# Designing a minibinder for a discoidin domain-containing protein

The target is a discoidin domain-containing protein from Streptomycetaceae, and the sequence may cover just one of its domains.

Target sequence: MAQGRPATASGTSQTYGPGNAVDGDANSYWESTNNAFPQWIQVDLGCSRSLSKAVLKLPPATAWAARTQTLTVQGSTDGTTFTTLVNSAGYTFDPATGNTATINLPATPTRYLRLNVTGNTGWPAAQLSEFQVFGA

Starting binder: DMERILKQLGAKPEKNEYGVDYLYVEGVPKSEVIRAIKENGLKVKLAGALEKPDRIAYMVRVGDYYFIAILDKEKERFKIEAFKAQ

Computed backbone of the complex, before any changes:
Amino acid sequence: MAQGRPATASGTSQTYGPGNAVDGDANSYWESTNNAFPQWIQVDLGCSRSLSKAVLKLPPATAWAARTQTLTVQGSTDGTTFTTLVNSAGYTFDPATGNTATINLPATPTRYLRLNVTGNTGWPAAQLSEFQVFGA
Amino acid sequence: DMERILKQLGAKPEKNEYGVDYLYVEGVPKSEVIRAIKENGLKVKLAGALEKPDRIAYMVRVGDYYFIAILDKEKERFKIEAFKAQ
């Protein structure tokens, strides 16, 4: 549901913009502004939808050693007022299992899905190569 | 002293859009980066890499510094951003 949708972010490092998380290429990625947590990325799904899960990825190569990103999942119907859909938790990205983390989502109607990242054990920024969103 | 080493390679202080300090240099010959690593006994830990036909980006850690180092493959020169851990 998110692939090819408008993505925006609180900050970007170099040319690693948020569009790289929704382009379907696991070897392109978004990196937030360094040393400036919290940082967020969001996707506009185009209309309010009932969701079931998000799947987050980093590039699958072994250079992307295991790390845990701590984040809150937030949702909005108007793009301005966000509510917490999933409380803050650590999500481990490990190349041994494809550098993939799955987050179950409530059925709350959502148009804008935001990841608010507060930490990363492997790098001083938020990092994301794929932001996949699935409907209920 | 990582800051001294980076300044010897030509790095200068910069601020990002959130006012966070970092060191920046571009056009550093690959051979000079390799020499600096060897001469100073730097322990480089890879934390990510992205390869394109014309360049490769390395995300590496050395001590309390984090680097985005982008190699232009044809020119064999690096662009480097370095951030001290907070």

All structures and changes in binding described here were predicted by a computational model, and none was measured.

## The binder's third and fourth strands

The first step, L50->M in the binder's third strand, ranked lower than the starting design. Leucine had nestled among target Y16, N27, Y29 and W64, whereas methionine could not be placed reliably, so its contacts are unknown. The starting design remained the baseline, the best design so far, on which each step was built.

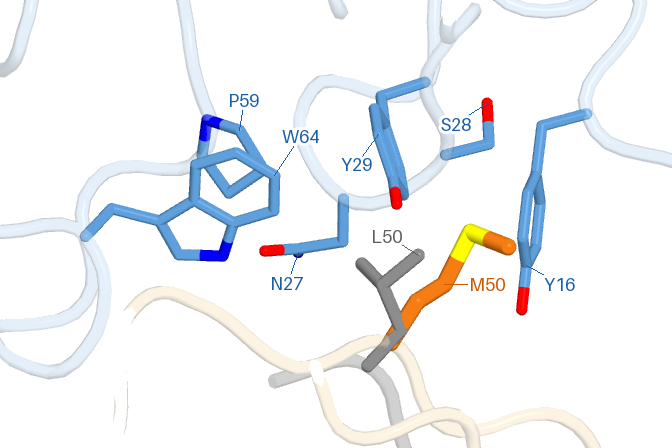
L50->M near target Y16, N27, Y29 and W64, with the old side chain in gray, the new one in orange and target residues in blue. These views use one predicted model apiece and draw its polar contacts as dashes; a bond that most other predictions lack is treated as absent in the text.

The next step combined A57->R and M59->N in the fourth strand, for a predicted gain. Alanine had only grazed target Y16. Arginine lay against that ring, hydrogen-bonded to target S13, Q14 and Y29, and formed a salt bridge with target E31. Methionine had rested against target Y29, W64 and W123, while asparagine kept the W123 contact and hydrogen-bonded to Y29 and E31.

Binder L50 lost touch with target W64, but satisfying the polar groups among these aromatic rings probably outweighed that. Neither change was tested alone, and both entered the baseline.

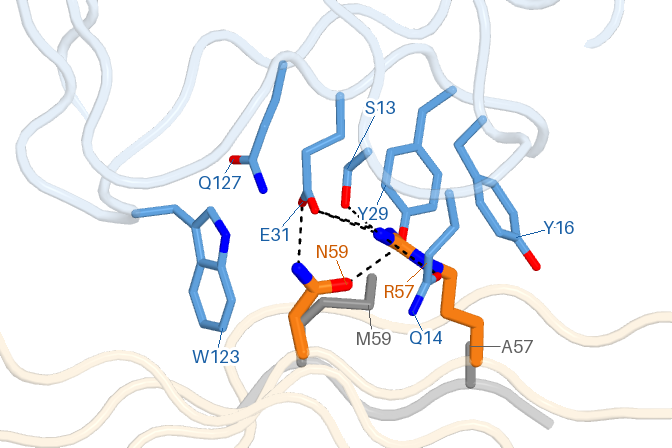
A57->R and M59->N with target S13, Q14, Y16, Y29, E31 and W123.

## Beside target N35 and W123

Making V20->A and V60->P together was predicted to be deleterious. In the binder's second strand, alanine touched target N35 as valine had, and position 60 stayed at the fringe of target W123. Elsewhere, binder L46 lost target A63, L50 lost target Y16, and R57 lost its hydrogen bond to target S13. Proline lacks a backbone NH and may have distorted the fourth strand, though the smaller alanine could also have contributed. The pair was dropped.

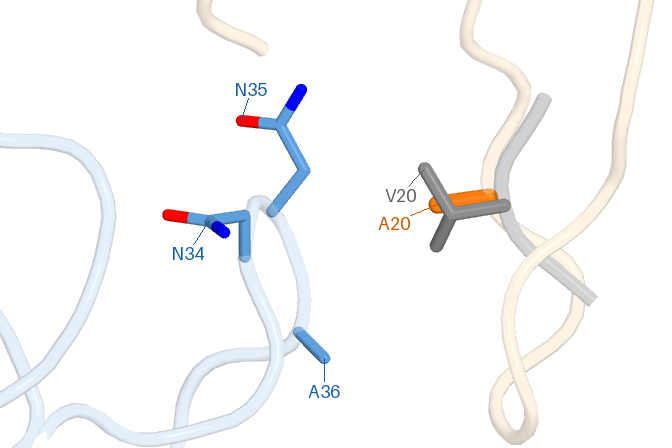
V20->A beside target N34, N35 and A36.

F67->V, in the fifth strand, was favored by the calculation and carried forward. Both side chains had only marginal contact with target W123, so the interface does not explain the gain. Valine is well suited to β-strands and may have fitted the binder's own fold better.

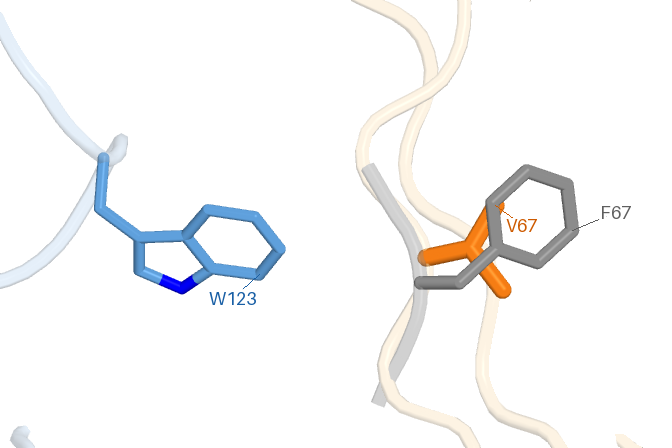
F67->V near target W123.

V20->N was predicted to be neutral. Valine's nonpolar contact with target N35 gave way to a hydrogen bond with that residue's backbone, while binder L50 picked up target S28 and binder F83 picked up target P124. A new hydrogen bond must repay the cost of shedding water, which may be why the exchange came out even. Valine stayed.

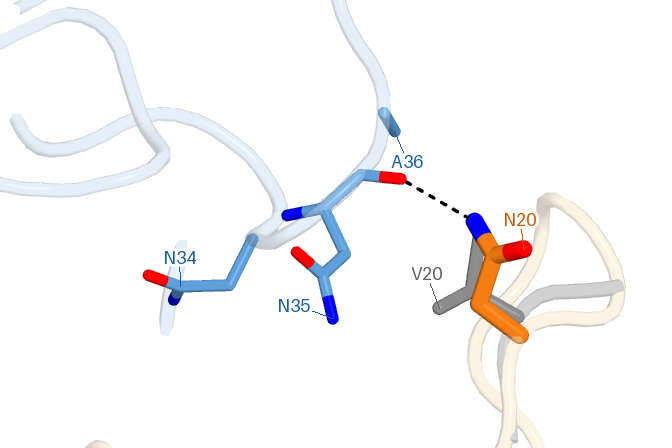
V20->N next to target N34, N35 and A36.

At the same position, V20->L brought a predicted loss and was set aside. Leucine reached target A36 as well as N35, and binder F83 gained contact with target W123 and P124. Those additions do not account for the result, although a bulkier side chain may have sat awkwardly against this loop. More contacts need not mean a higher rank.

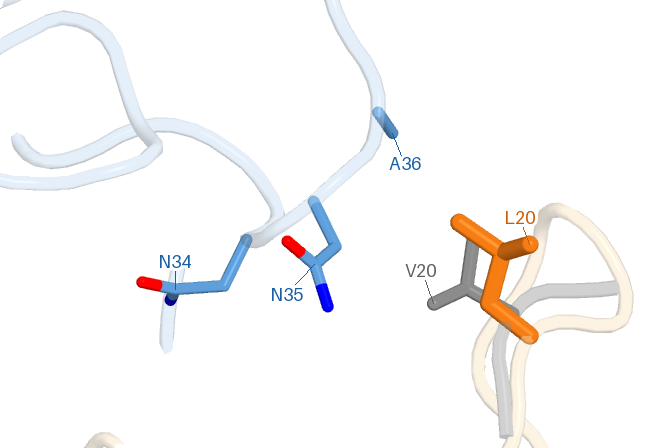
V20->L with target N34, N35 and A36.

## The third strand and the loop facing target T33

A49->F with K52->Y, both in the third strand, ranked far lower. Phenylalanine preserved alanine's backbone hydrogen bond to target W64. Lysine had skimmed target N27 and S28, whereas tyrosine leaned on target Y16. Binder L50 exchanged Y16 for target P59 and W64, and the backbone hydrogen bond between binder G48 and target A63 disappeared. The added bulk apparently shifted the strand, but the effect cannot be assigned to either ring alone. Neither was kept.

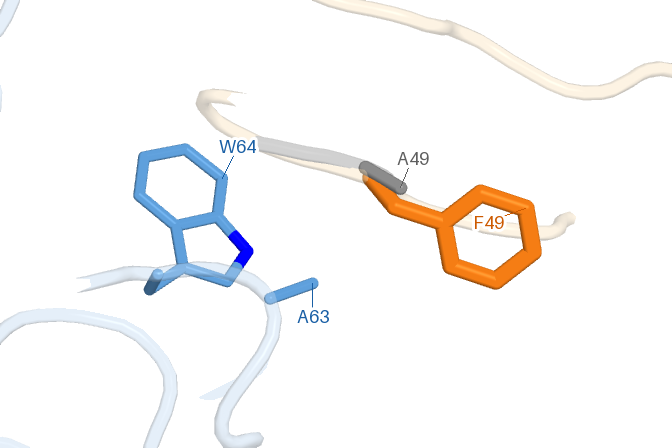
A49->F beside target A63 and W64.

The calculation disfavored E17->N, in the loop after the binder's first strand. Glutamate had lain against target T33 and hydrogen-bonded to it, but the shorter, uncharged asparagine found no stable partner. Its neighbors were affected too: binder N16 lost its hydrogen bond to the backbone of target N34, and binder Y18 lost contact with target Q39. Glutamate, which was retained, seems to have helped anchor the whole loop.

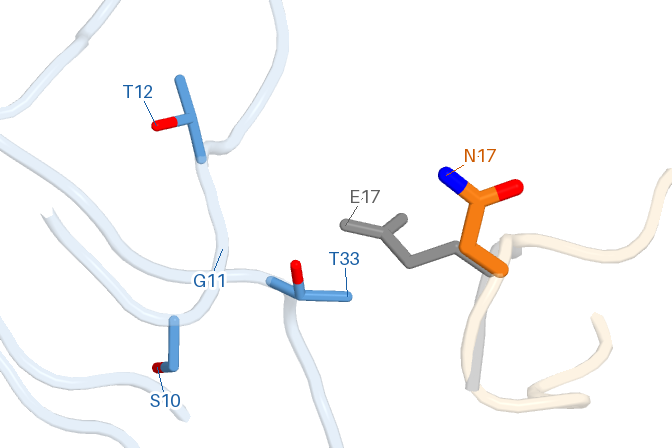
E17->N near target S10, G11, T12 and T33.

Pairing A47->L with Y66->H gave a predicted loss, leaving the baseline as it was. Leucine kept alanine's backbone hydrogen bond to target R67 and its contact with target W123, and histidine met target W123 and P124 as tyrosine had. Binder I68 gained target Q14, but three binder residues let go of target partners: G48 of A63, L50 of Y16 and R57 of S13. Crowding by leucine, a poorer fit of the smaller and more polar histidine, or both could have unsettled the sheet.

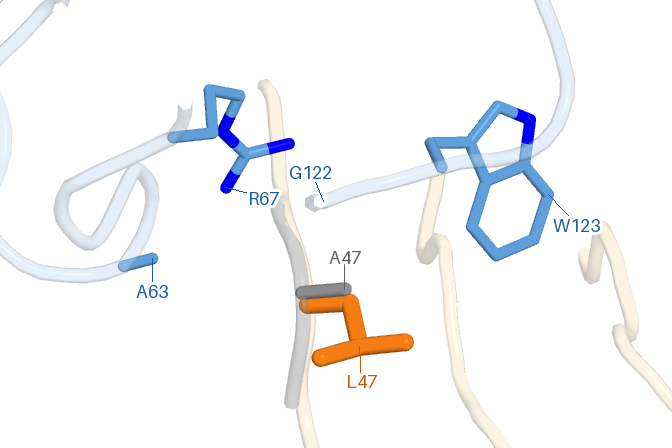
A47->L among target A63, R67, G122 and W123.

## Around target W123 and Y16

V67->Y ranked lower and was discarded. Like valine, tyrosine scarcely reached target W123, so the contacts offer no explanation. With the earlier phenylalanine also ranking below valine, the binder itself may have accommodated a large ring poorly here.

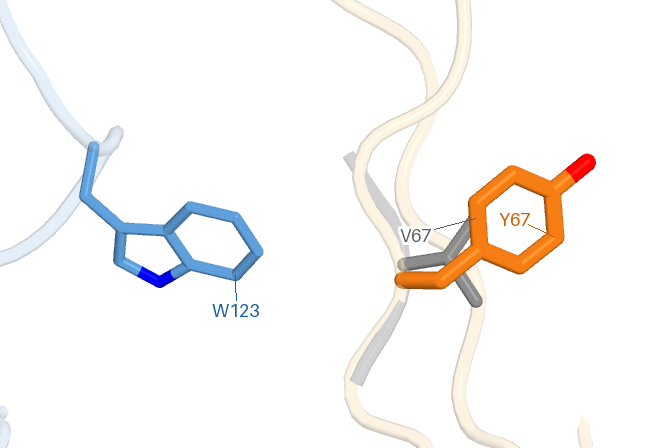
V67->Y near target W123.

L50->Q was predicted to be beneficial. Leucine had made nonpolar contacts with target Y16, N27 and Y29. Glutamine still rested against both tyrosines and added hydrogen bonds to Y16 and the backbone of N27, although binder R57 gave up its nonpolar contact with Y29. An amide can both donate and accept hydrogen bonds, which neither leucine nor methionine does well, and this probably suited the partly polar site. Glutamine joined the baseline.

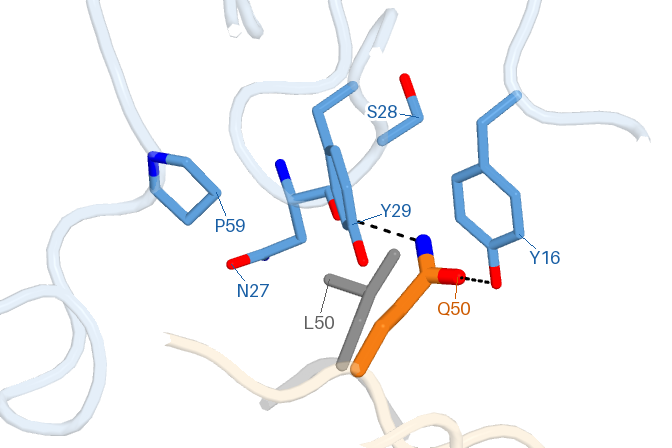
L50->Q with target Y16, N27, S28 and Y29.

V60->I left the ranking essentially unchanged and was not adopted. Both residues are β-branched and hydrophobic, and both stayed at the periphery of target W123, so the extra carbon had little to offer the interface.

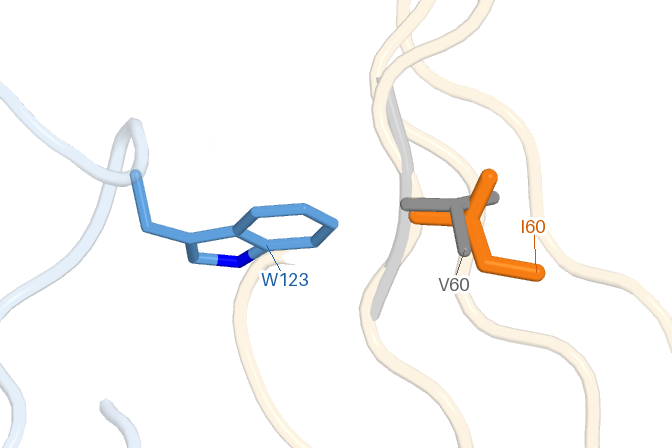
V60->I near target W123.

Y66->F together with I70->T, both in the fifth strand, produced a predicted gain, and the pair became part of the baseline. Phenylalanine covered target W123 and P124 just as tyrosine had, while threonine, like isoleucine, only brushed target Q14. The contacts did not reveal the source of the gain, and this step alone could not separate the two changes.

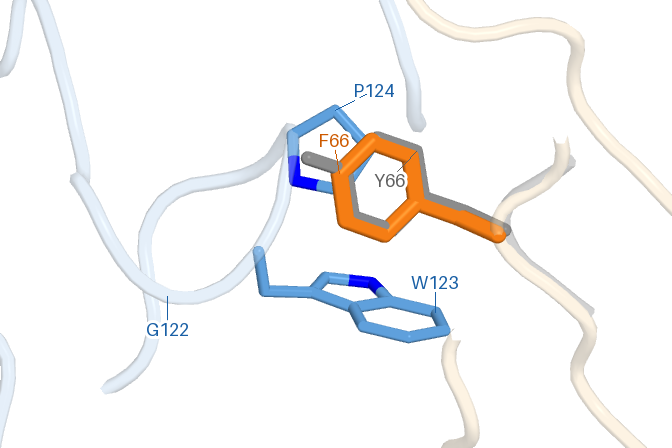
Y66->F against target G122, W123 and P124.

V67->P was strongly disfavored, so valine stayed. The faint contact with target W123 persisted, which points to a cause within the binder. Proline restricts the backbone and removes a hydrogen-bond donor, and it probably disrupted the strand that presents binder F66 to the target.

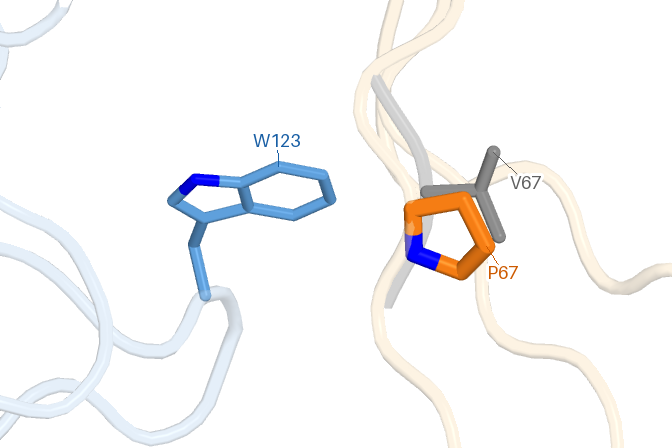
V67->P near target W123.

## Facing target P124 and W64

F66->W made no appreciable difference to the prediction. The larger ring kept phenylalanine's contacts with target W123 and P124 and extended to target G122. The site evidently had room for it without rewarding the extra surface, and phenylalanine was retained.

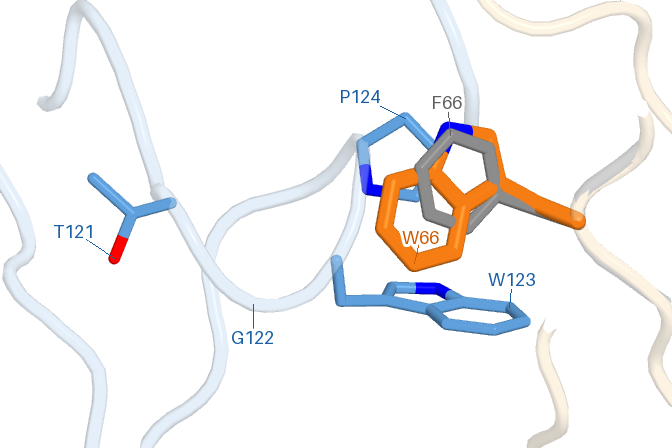
F66->W beside target G122, W123 and P124.

Adding a methyl group to the third strand with G48->A was predicted to be deleterious. Glycine had formed a backbone-to-backbone hydrogen bond with target A63. Alanine lost that bond and pressed against target W64 instead. Even this small side chain seems to have kept the two backbones apart, and glycine remained.

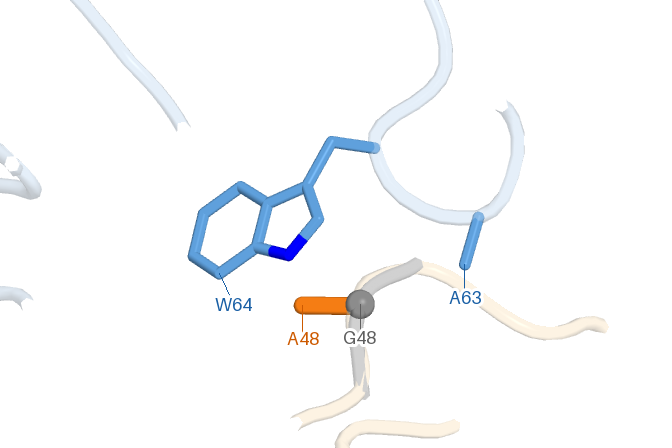
G48->A next to target A63 and W64.

F66->Y ranked about level with the baseline and was not taken up. Either ring lay against target W123 and P124, so the hydroxyl appeared to matter little. Because this step reversed half of the earlier pair at no clear cost, it suggests that I70->T supplied much of that gain, for reasons the contacts do not show.

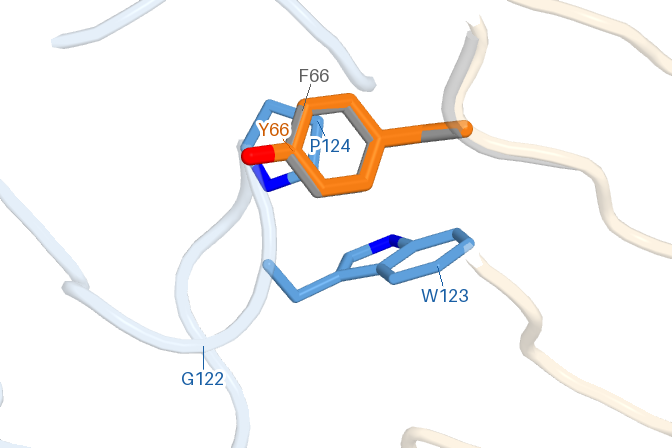
F66->Y with target G122, W123 and P124.

## The resulting interface

The best design carried L50->Q, A57->R, M59->N, Y66->F, F67->V and I70->T. It ranked far higher than the start, and its interface was predicted with confidence.

Final binder: DMERILKQLGAKPEKNEYGVDYLYVEGVPKSEVIRAIKENGLKVKLAGAQEKPDRIRYNVRVGDYFVIATLDKEKERFKIEAFKAQ

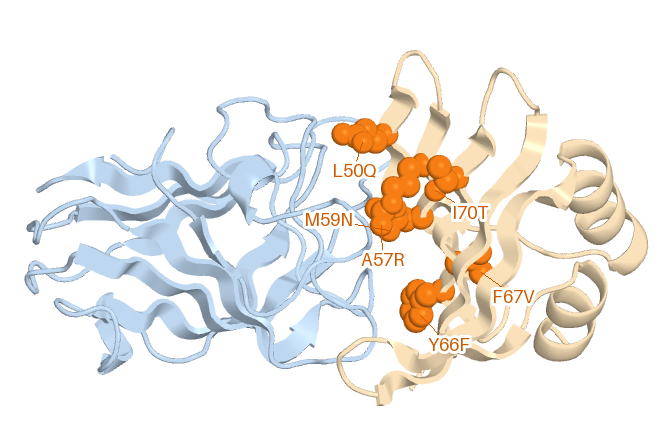
The whole final complex, with the target in pale blue, the binder in pale orange and the side chains that differ from the start as orange spheres.

## What this target wants from a binder

The predictions favored polar side chains that could reach the hydrogen-bonding groups around target Y16, Y29 and E31. Glutamine served at binder position 50. Arginine at 57 and asparagine at 59, tested as a pair, both engaged E31. Over target W123 and P124, binder position 66 accepted phenylalanine, tyrosine or tryptophan about equally.

Binder residues 47 to 49 held target R67, A63 and W64 through backbone hydrogen bonds. The calculation favored keeping this stretch small, with glycine at 48, although larger residues at 47 and 49 were tried only alongside other changes. It also preferred glutamate to asparagine at binder position 17, facing target T33, and valine or asparagine to leucine at 20, beside target N35. Binder N16, Y18, L46, I68, E81, F83, K84 and Q86 made further contacts but were never varied.

At the margins of the interface, the predictions favored valine at binder position 67 and probably threonine at 70. They argued against aromatic rings at 67, proline within the strands, and added bulk where the binder's backbone meets the target's.